Researcher: A loop phenylalanine, right beside a pair of lysines, marks this site on the target, a fungal SUI1 domain-containing protein.

The target sequence is MDPLTSASIDPFAEADEDTGETKQAQNYIHIRIQQRNGRKTLTTVQGLPKKFDQKKILKVIKKQFACNGTIVADSEMGEVIQLQGDQRKVVQEFLINKKEGLGLDAKTIKVHGF

The starting minibinder is PPENDTPEDKRIKRRFRIRIIIFRIKLIISRILARRGKLSKEEKEEIYKRADRYLDVAEIFKDEELKKKKEELKRLAKEFEELIQ

Folding the sequences together gives this model.
Amino acid sequence: MDPLTSASIDPFAEADEDTGETKQAQNYIHIRIQQRNGRKTLTTVQGLPKKFDQKKILKVIKKQFACNGTIVADSEMGEVIQLQGDQRKVVQEFLINKKEGLGLDAKTIKVHGF
Amino acid sequence: PPENDTPEDKRIKRRFRIRIIIFRIKLIISRILARRGKLSKEEKEEIYKRADRYLDVAEIFKDEELKKKKEELKRLAKEFEELIQ
Repeated sequence: MDPLTSASIDPFAEADEDTGETKQAQNYIHIRIQQRNGRKTLTTVQGLPKKFDQKKILKVIKKQFACNGTIVADSEMGEVIQLQGDQRKVVQEFLINKKEGLGLDAKTIKVHGF
Repeated sequence: PPENDTPEDKRIKRRFRIRIIIFRIKLIISRILARRGKLSKEEKEEIYKRADRYLDVAEIFKDEELKKKKEELKRLAKEFEELIQ
């Protein structure tokens, strides 16, 4: 049972502002985990700037962290990288590493589920 | 194209271009040391692994200047790989 689905039963709360306390993040990169079929953990990375070659990012991540992954299309976010396992920490470190990574600003990255 | 880059994007690309230049110099020096028998096999393998990492990351950026620097580093890395034995 997804927590988001359970939360949708919340009655018409005049406190939708409370459920809306999540800010709309423009230019945020979101790193999340999710489970499918109760056995497999997936890490998703969404919101990567389109100026980067997403296929090359996936290729580097798969090579450097020895994990499987794919890119799926999302009508709103564009391409979303999916990785097998909990890869949140290694992906975050790669994105922010200024020497041998992408050197992105850590403030633009949100890691969920820690 | 550069006109689509934010100022932060330009800064990130410039920093990486400089890192490639510095590492290329390190690789040239390391090749000399390796030919003189001054590097262990483990040290040579680590240097090559770092070169490979720079090559991989360079392909992520859509930048023509990085393409040229990547090709030079690729050639040097291939020559260095032959010395790992």

Modeller: All structures and outcomes here come from computation, not from measurements of binding. Initially, binder Ile60, on the second helix, nestles among target Phe52, Lys56, Ile57, Val60 and Leu102, while acidic binder residues pair with nearby target lysines. Each candidate makes substitutions in the current lead, the best binder so far, and they carry forward only if it takes over.

Researcher: What happens with glutamate 8 to aspartate and valine 57 to asparagine?

Modeller: The pair is predicted to be deleterious. Binder position 8, on the first helix, has no stable contact either way. Position 57 trades packing against target Phe94 for a hydrogen bond to the target's Glu100 backbone, perhaps a poor return for a nonpolar contact.

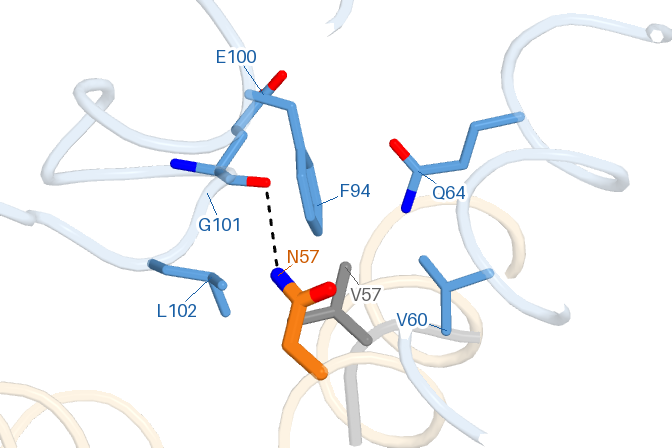
Valine 57 (gray) to asparagine (orange), with target residues including Phe94 and Glu100 in blue. In every panel, a dashed line is a polar contact in that particular model; only those that persist from model to model count as bonds in the text.

Researcher: And arginine 50 to lysine, arginine 53 to threonine and lysine 62 to aspartate?

Modeller: These are predicted to be neutral, so the current lead stays. The binder gives up Arg50's salt bridge to target Glu100, Arg53's hydrogen bonds and Lys62's packing, while its Val57 gains target Gly101. The lost contacts may be dispensable or compensated.

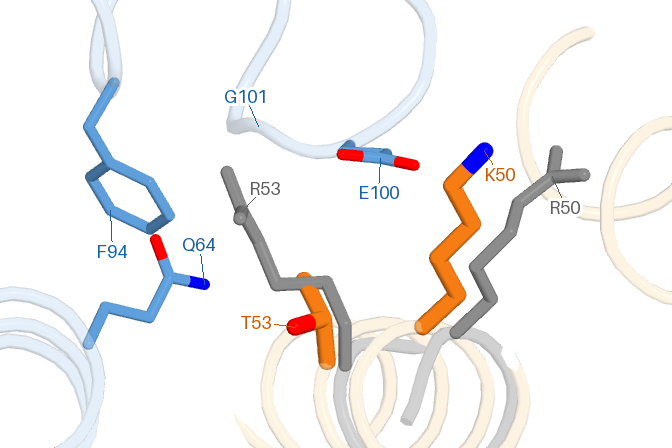
Arginine 53 to threonine and arginine 50 to lysine, near target Gln64 and Glu100.

Researcher: What about aspartate 5 to methionine with isoleucine 60 to arginine?

Modeller: That candidate is far less likely to bind, by the model, and has no reliable placement. Binder Asp5 only grazes target Lys51, so the likelier cause is putting a long, charged side chain into Ile60's largely nonpolar pocket.

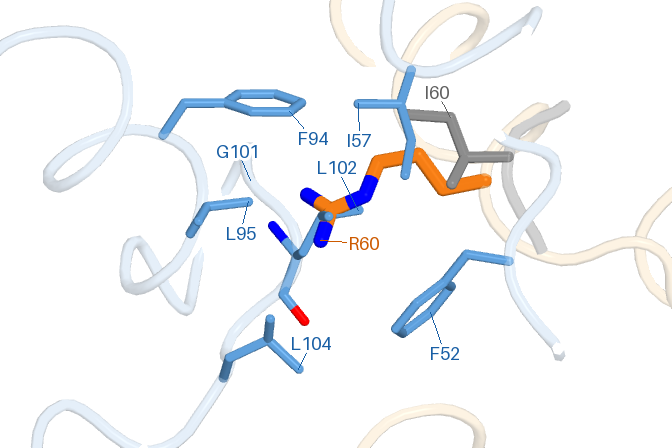
Isoleucine 60 to arginine, overlaid on the current lead's pose near target Phe52, Phe94 and Leu102.

Researcher: Isoleucine 12 to threonine, arginine 15 to threonine and lysine 62 to leucine?

Modeller: Together they are predicted to be deleterious. The shorter threonines lose the first helix's contacts with target Leu104, Lys98 and Gly103. Binder Leu62 adds packing against target Phe52, apparently too little to compensate.

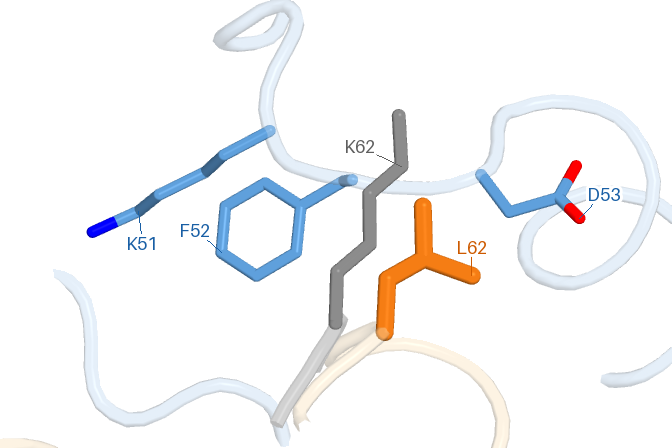
Lysine 62 to leucine beside target Lys51, Phe52 and Asp53, with the old binder overlaid on the new pose.

Researcher: How does arginine 53 to phenylalanine fare with isoleucine 60 to leucine?

Modeller: By the model, it is much less likely to bind. No dependable complex emerges. Phenylalanine cannot make binder Arg53's hydrogen bonds to target Gln64 and Glu100, and leucine branches differently from isoleucine. Either could matter.

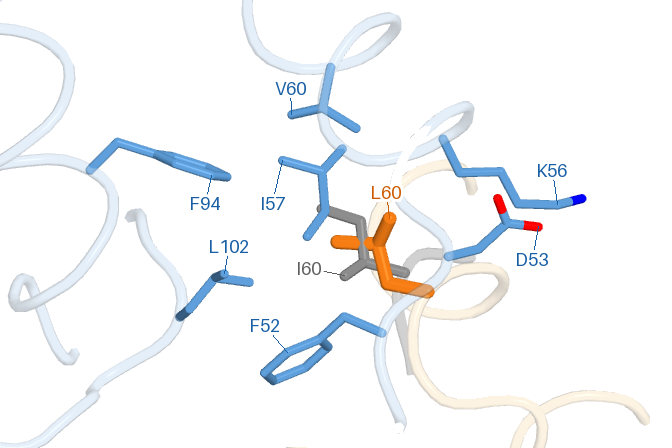
Isoleucine 60 to leucine, among target Phe52, Ile57 and Leu102.

Researcher: Take arginine 15 to tryptophan, arginine 53 to glutamine and isoleucine 60 to glutamine.

Modeller: The combination is predicted to be strongly deleterious, leaving the pose uncertain. A polar amide probably suits the pocket poorly, though replacing both arginines also puts their hydrogen bonds to the target backbone at risk.

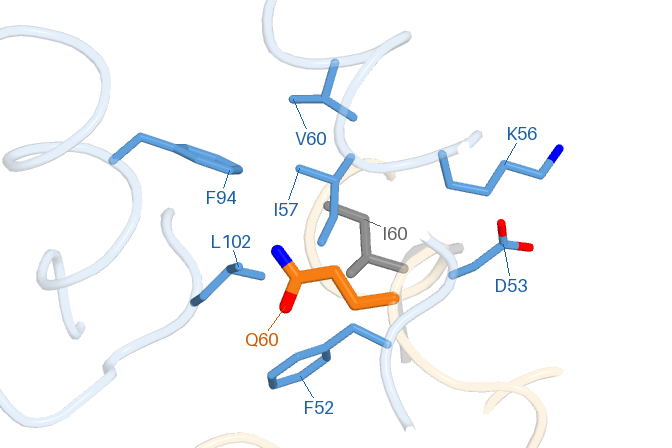
Isoleucine 60 to glutamine, superimposed on the current lead's pose near target Phe52 and Val60.

Researcher: What of aspartate 52 to glutamate, isoleucine 60 to serine and lysine 62 to aspartate?

Modeller: This candidate is far less likely to bind, by the model, and cannot be placed with confidence. Binder Asp62 also appears in the neutral candidate, and Glu52 keeps its charge, so suspicion falls on serine, which is small and polar.

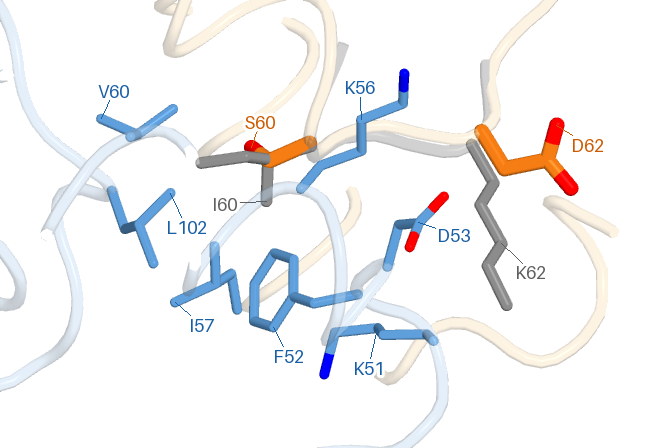
Isoleucine 60 to serine and lysine 62 to aspartate, overlaid on the current lead's pose near target Lys51 and Phe52.

Researcher: And isoleucine 60 to methionine with lysine 62 to valine?

Modeller: They are predicted to be highly deleterious, with no trustworthy pose. Methionine is nonpolar but flexible, so shape may count. Valine might also disturb the binder loop that rests against target Lys51 and Asp53.

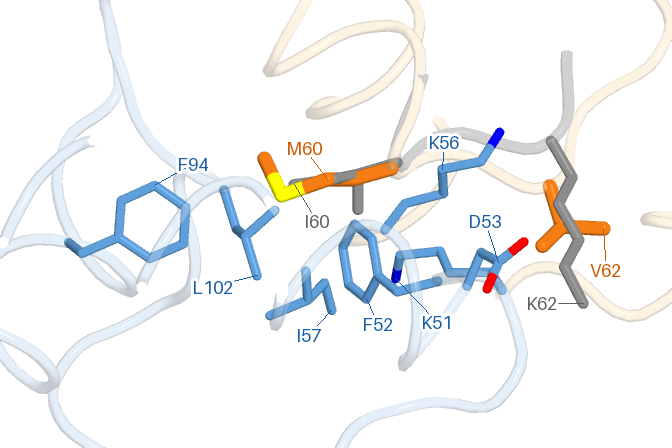
Isoleucine 60 to methionine and lysine 62 to valine, beside target Lys51, Phe52 and Asp53.

Researcher: Valine 57 to histidine and isoleucine 60 to phenylalanine?

Modeller: By the model, the result is much less likely to bind. Its docking is unresolved. Rings replace compact side chains facing target Phe94 and the pocket, so crowding is plausible.

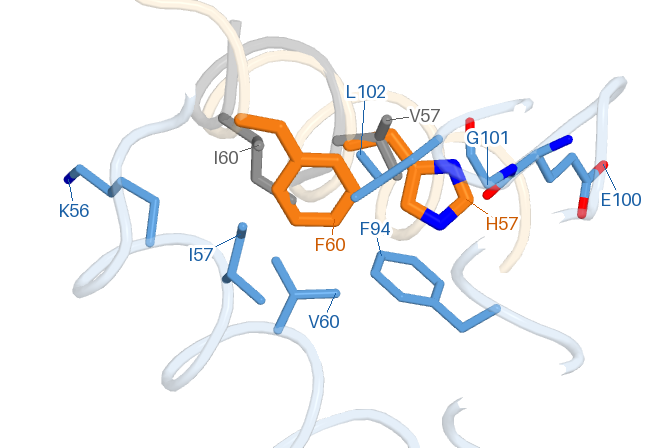
Isoleucine 60 to phenylalanine and valine 57 to histidine, set on the current lead's pose near target Phe94 and Leu102.

Researcher: What follows from phenylalanine 16 to valine, arginine 50 to asparagine and phenylalanine 61 to tryptophan?

Modeller: These are predicted to be beneficial, and the candidate becomes the current lead. Binder loop residue 61 keeps target Phe52 and exchanges Leu102 for Lys51. Several contacts with target Glu100 disappear, including the salt bridge from position 50, while the first helix adds contacts with target Asp105, Gly103 and Lys99. No single substitution can take the credit.

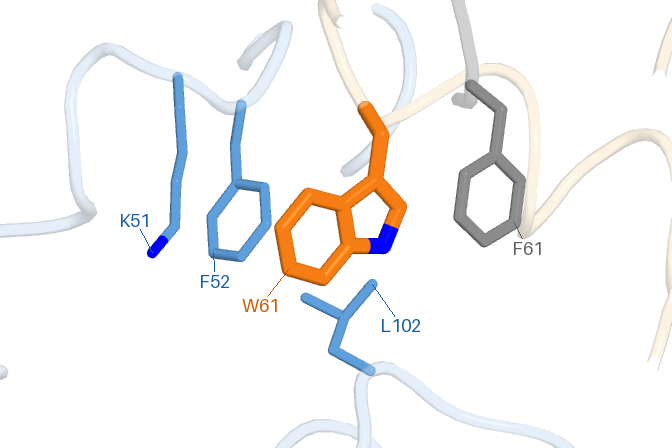
Phenylalanine 61 to tryptophan, beside target Lys51, Phe52 and Leu102.

Researcher: How about glutamate 59 to tryptophan with tryptophan 61 to phenylalanine?

Modeller: This candidate is more likely to bind, by the model, and takes over as the current lead. Binder position 59 loses its salt bridge to target Lys56 but still lies against it, and a broad ring may suit that lysine's hydrocarbon stem. The restored Phe61 retains target Lys51 and Phe52, and binder Ile12 moves onto Phe52. Either substitution could contribute.

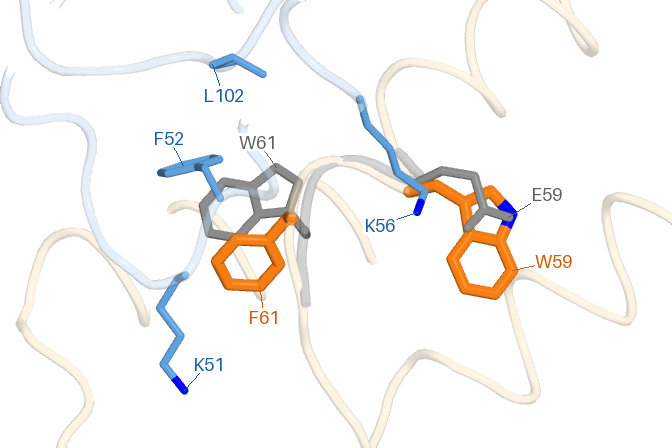
Tryptophan 61 to phenylalanine and glutamate 59 to tryptophan, near target Phe52 and Lys56.

Researcher: Aspartate 56 to isoleucine and phenylalanine 61 to tyrosine?

Modeller: The pair is predicted to be strongly deleterious. Binder position 56 swaps its salt bridge with target Lys63 for packing against target Val60 and Phe94, while position 61 keeps its partners. The pose shifts and binder Ile60 loses target Val60, so the new isoleucine may compete for that surface.

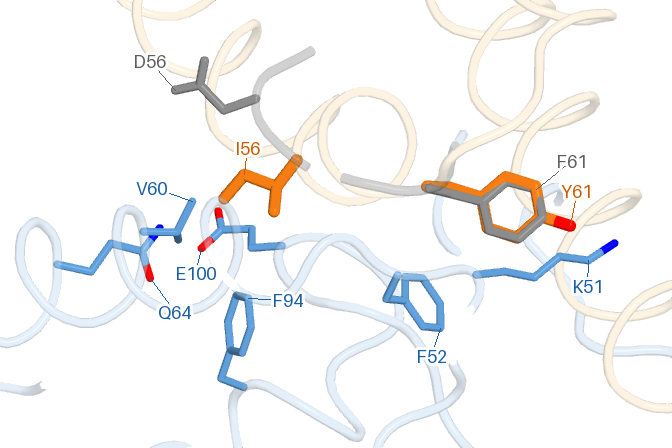
Aspartate 56 to isoleucine and phenylalanine 61 to tyrosine near target Val60 and Phe52, with the old binder overlaid on the new pose.

Researcher: And aspartate 52 to glutamate with arginine 53 to isoleucine?

Modeller: By the model, that is far less likely to bind. Binder Glu52 gains a salt bridge to target Lys63, but Ile53 merely rests against target Glu100, where the current lead's arginine forms a salt bridge. Contacts with target Phe52, Lys99 and Lys51 also go, and together these losses may outweigh the gains.

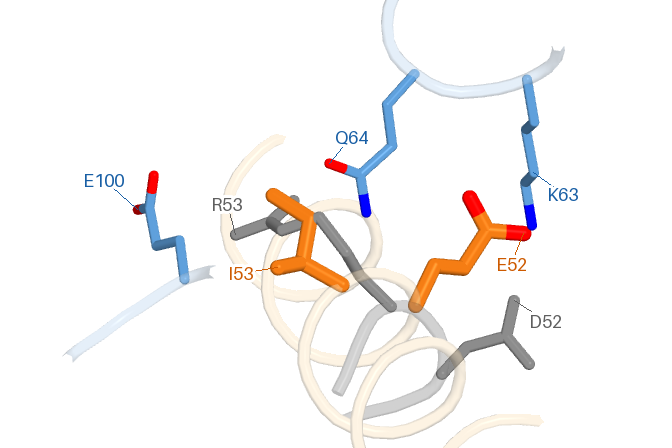
Arginine 53 to isoleucine and aspartate 52 to glutamate, near target Lys63 and Glu100.

Researcher: What about aspartate 9 to glutamate and valine 16 to phenylalanine?

Modeller: They are predicted to be beneficial, and both enter the current lead. Binder position 9 still leans on target Lys51, and the restored Phe16 only brushes target Gly101 and Leu102. The contacts do not really explain the gain.

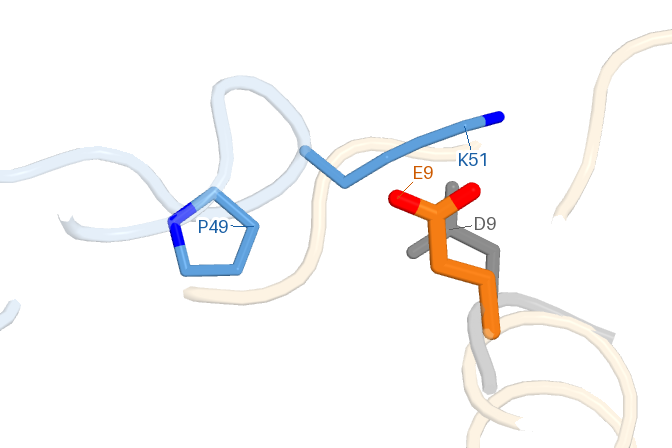
Aspartate 9 to glutamate, beside target Pro49 and Lys51.

Researcher: Aspartate 5 to glutamine, aspartate 56 to glutamate and lysine 62 to alanine?

Modeller: The set is predicted to be highly deleterious, without a convincing pose. In the current lead, binder Asp5 and Asp56 pair with target Lys51 and Lys63, and binder Lys62 hydrogen-bonds to the backbone of target Lys50 and Lys51. Changing charge or reach could upset any of these.

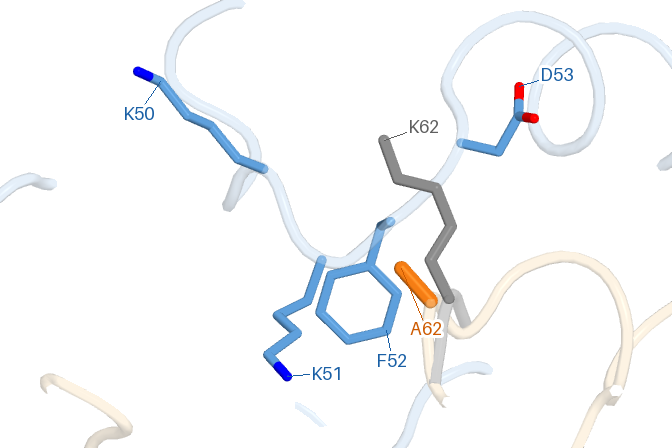
Lysine 62 to alanine, overlaid on the current lead's pose beside target Lys50, Lys51 and Asp53.

Researcher: How does isoleucine 60 to leucine do with lysine 62 to tyrosine?

Modeller: It is much less likely to bind, by the model. The binder shifts, and its Leu60 stays in the pocket but loses target Phe52 and the backbone hydrogen bond to target Asp53. Binder Tyr62 holds none of lysine's contacts, suggesting a loosened grip on the target loop.

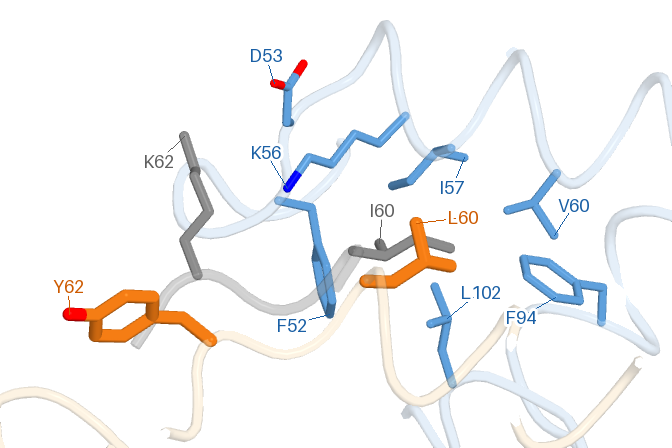
Isoleucine 60 to leucine and lysine 62 to tyrosine, with target Phe52, Asp53 and Lys56.

Researcher: And aspartate 5 to glutamine with isoleucine 60 to aspartate?

Modeller: These are predicted to be strongly deleterious, and no clear arrangement emerges. Burying a carboxylate in the pocket is probably costly, and glutamine cannot keep the salt bridge to target Lys51.

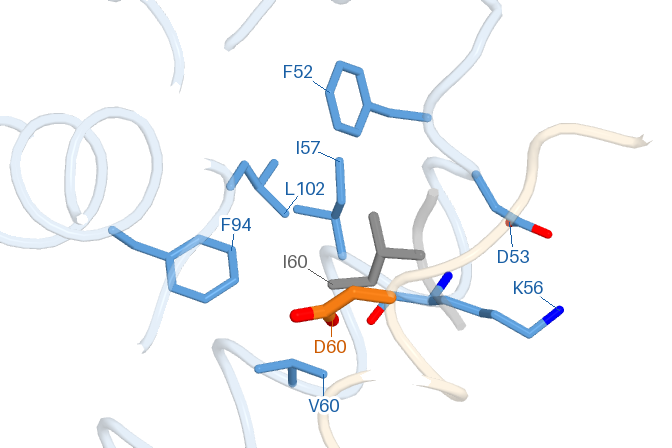
Isoleucine 60 to aspartate, superimposed on the current lead's pose among target Phe52, Ile57 and Leu102.

Researcher: Valine 57 to isoleucine and phenylalanine 61 to aspartate?

Modeller: By the model, this candidate is far less likely to bind. Its placement is uncertain. Removing the ring that lies against target Lys51 and Phe52 seems the larger disruption, although extra bulk beside target Gly101 could contribute.

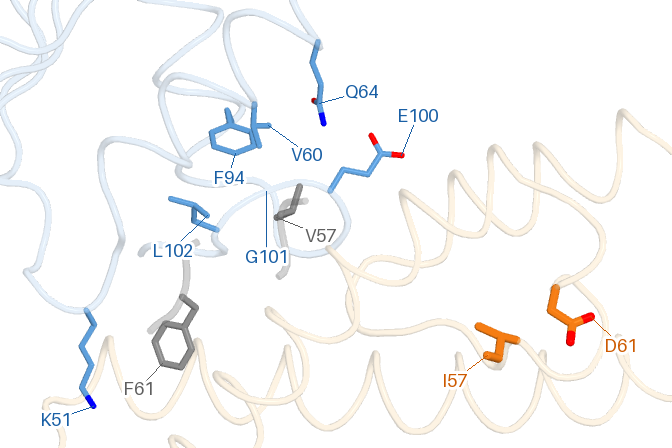
Valine 57 to isoleucine and phenylalanine 61 to aspartate, set on the current lead's pose near target Lys51 and Gly101.

Researcher: Which design comes out best overall?

Modeller: The one carrying aspartate 9 to glutamate, arginine 50 to asparagine and glutamate 59 to tryptophan, with Phe16 and Phe61 restored. By the model, it is far more likely to bind than the start, and its interface is confidently predicted.

Its sequence is PPENDTPEEKRIKRRFRIRIIIFRIKLIISRILARRGKLSKEEKEEIYKNADRYLDVAWIFKDEELKKKKEELKRLAKEFEELIQ

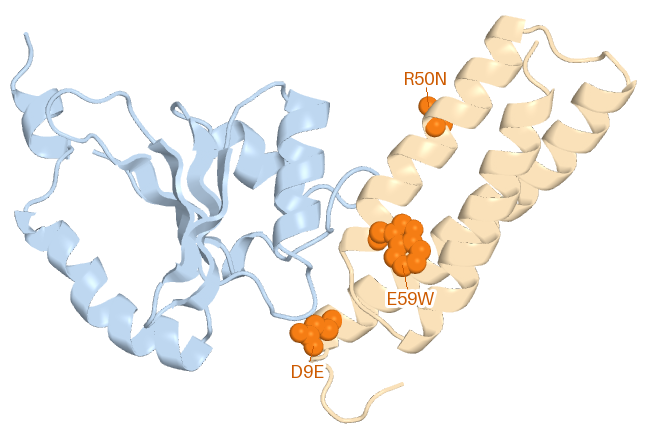
The final complex, with the target pale blue, the binder pale orange and side chains that differ from the start as orange spheres.

Researcher: So what does this target want from a binder?

Modeller: The predictions favor isoleucine at binder position 60, filling the pocket lined by target Phe52, Ile57, Val60, Phe94 and Leu102. Every replacement fares far worse, even leucine, though each comes with other substitutions. Around it, they favor a compact valine at 57, tryptophan at 59 against target Lys56, phenylalanine at 61 against target Phe52, and lysine at 62 along the target loop.

At the rim, they favor aspartates at binder positions 5 and 56 facing target lysines, with Glu9, Ile12 and Arg15 supplying first-helix contacts. The salt bridge from binder position 50 appears dispensable, while evidence on Arg53 is mixed. The changes to avoid appear to be charge, polarity or altered shape at 60, losing the ring at 61, shortening 12 and 15, and trading the salt bridge at 56 for nonpolar bulk.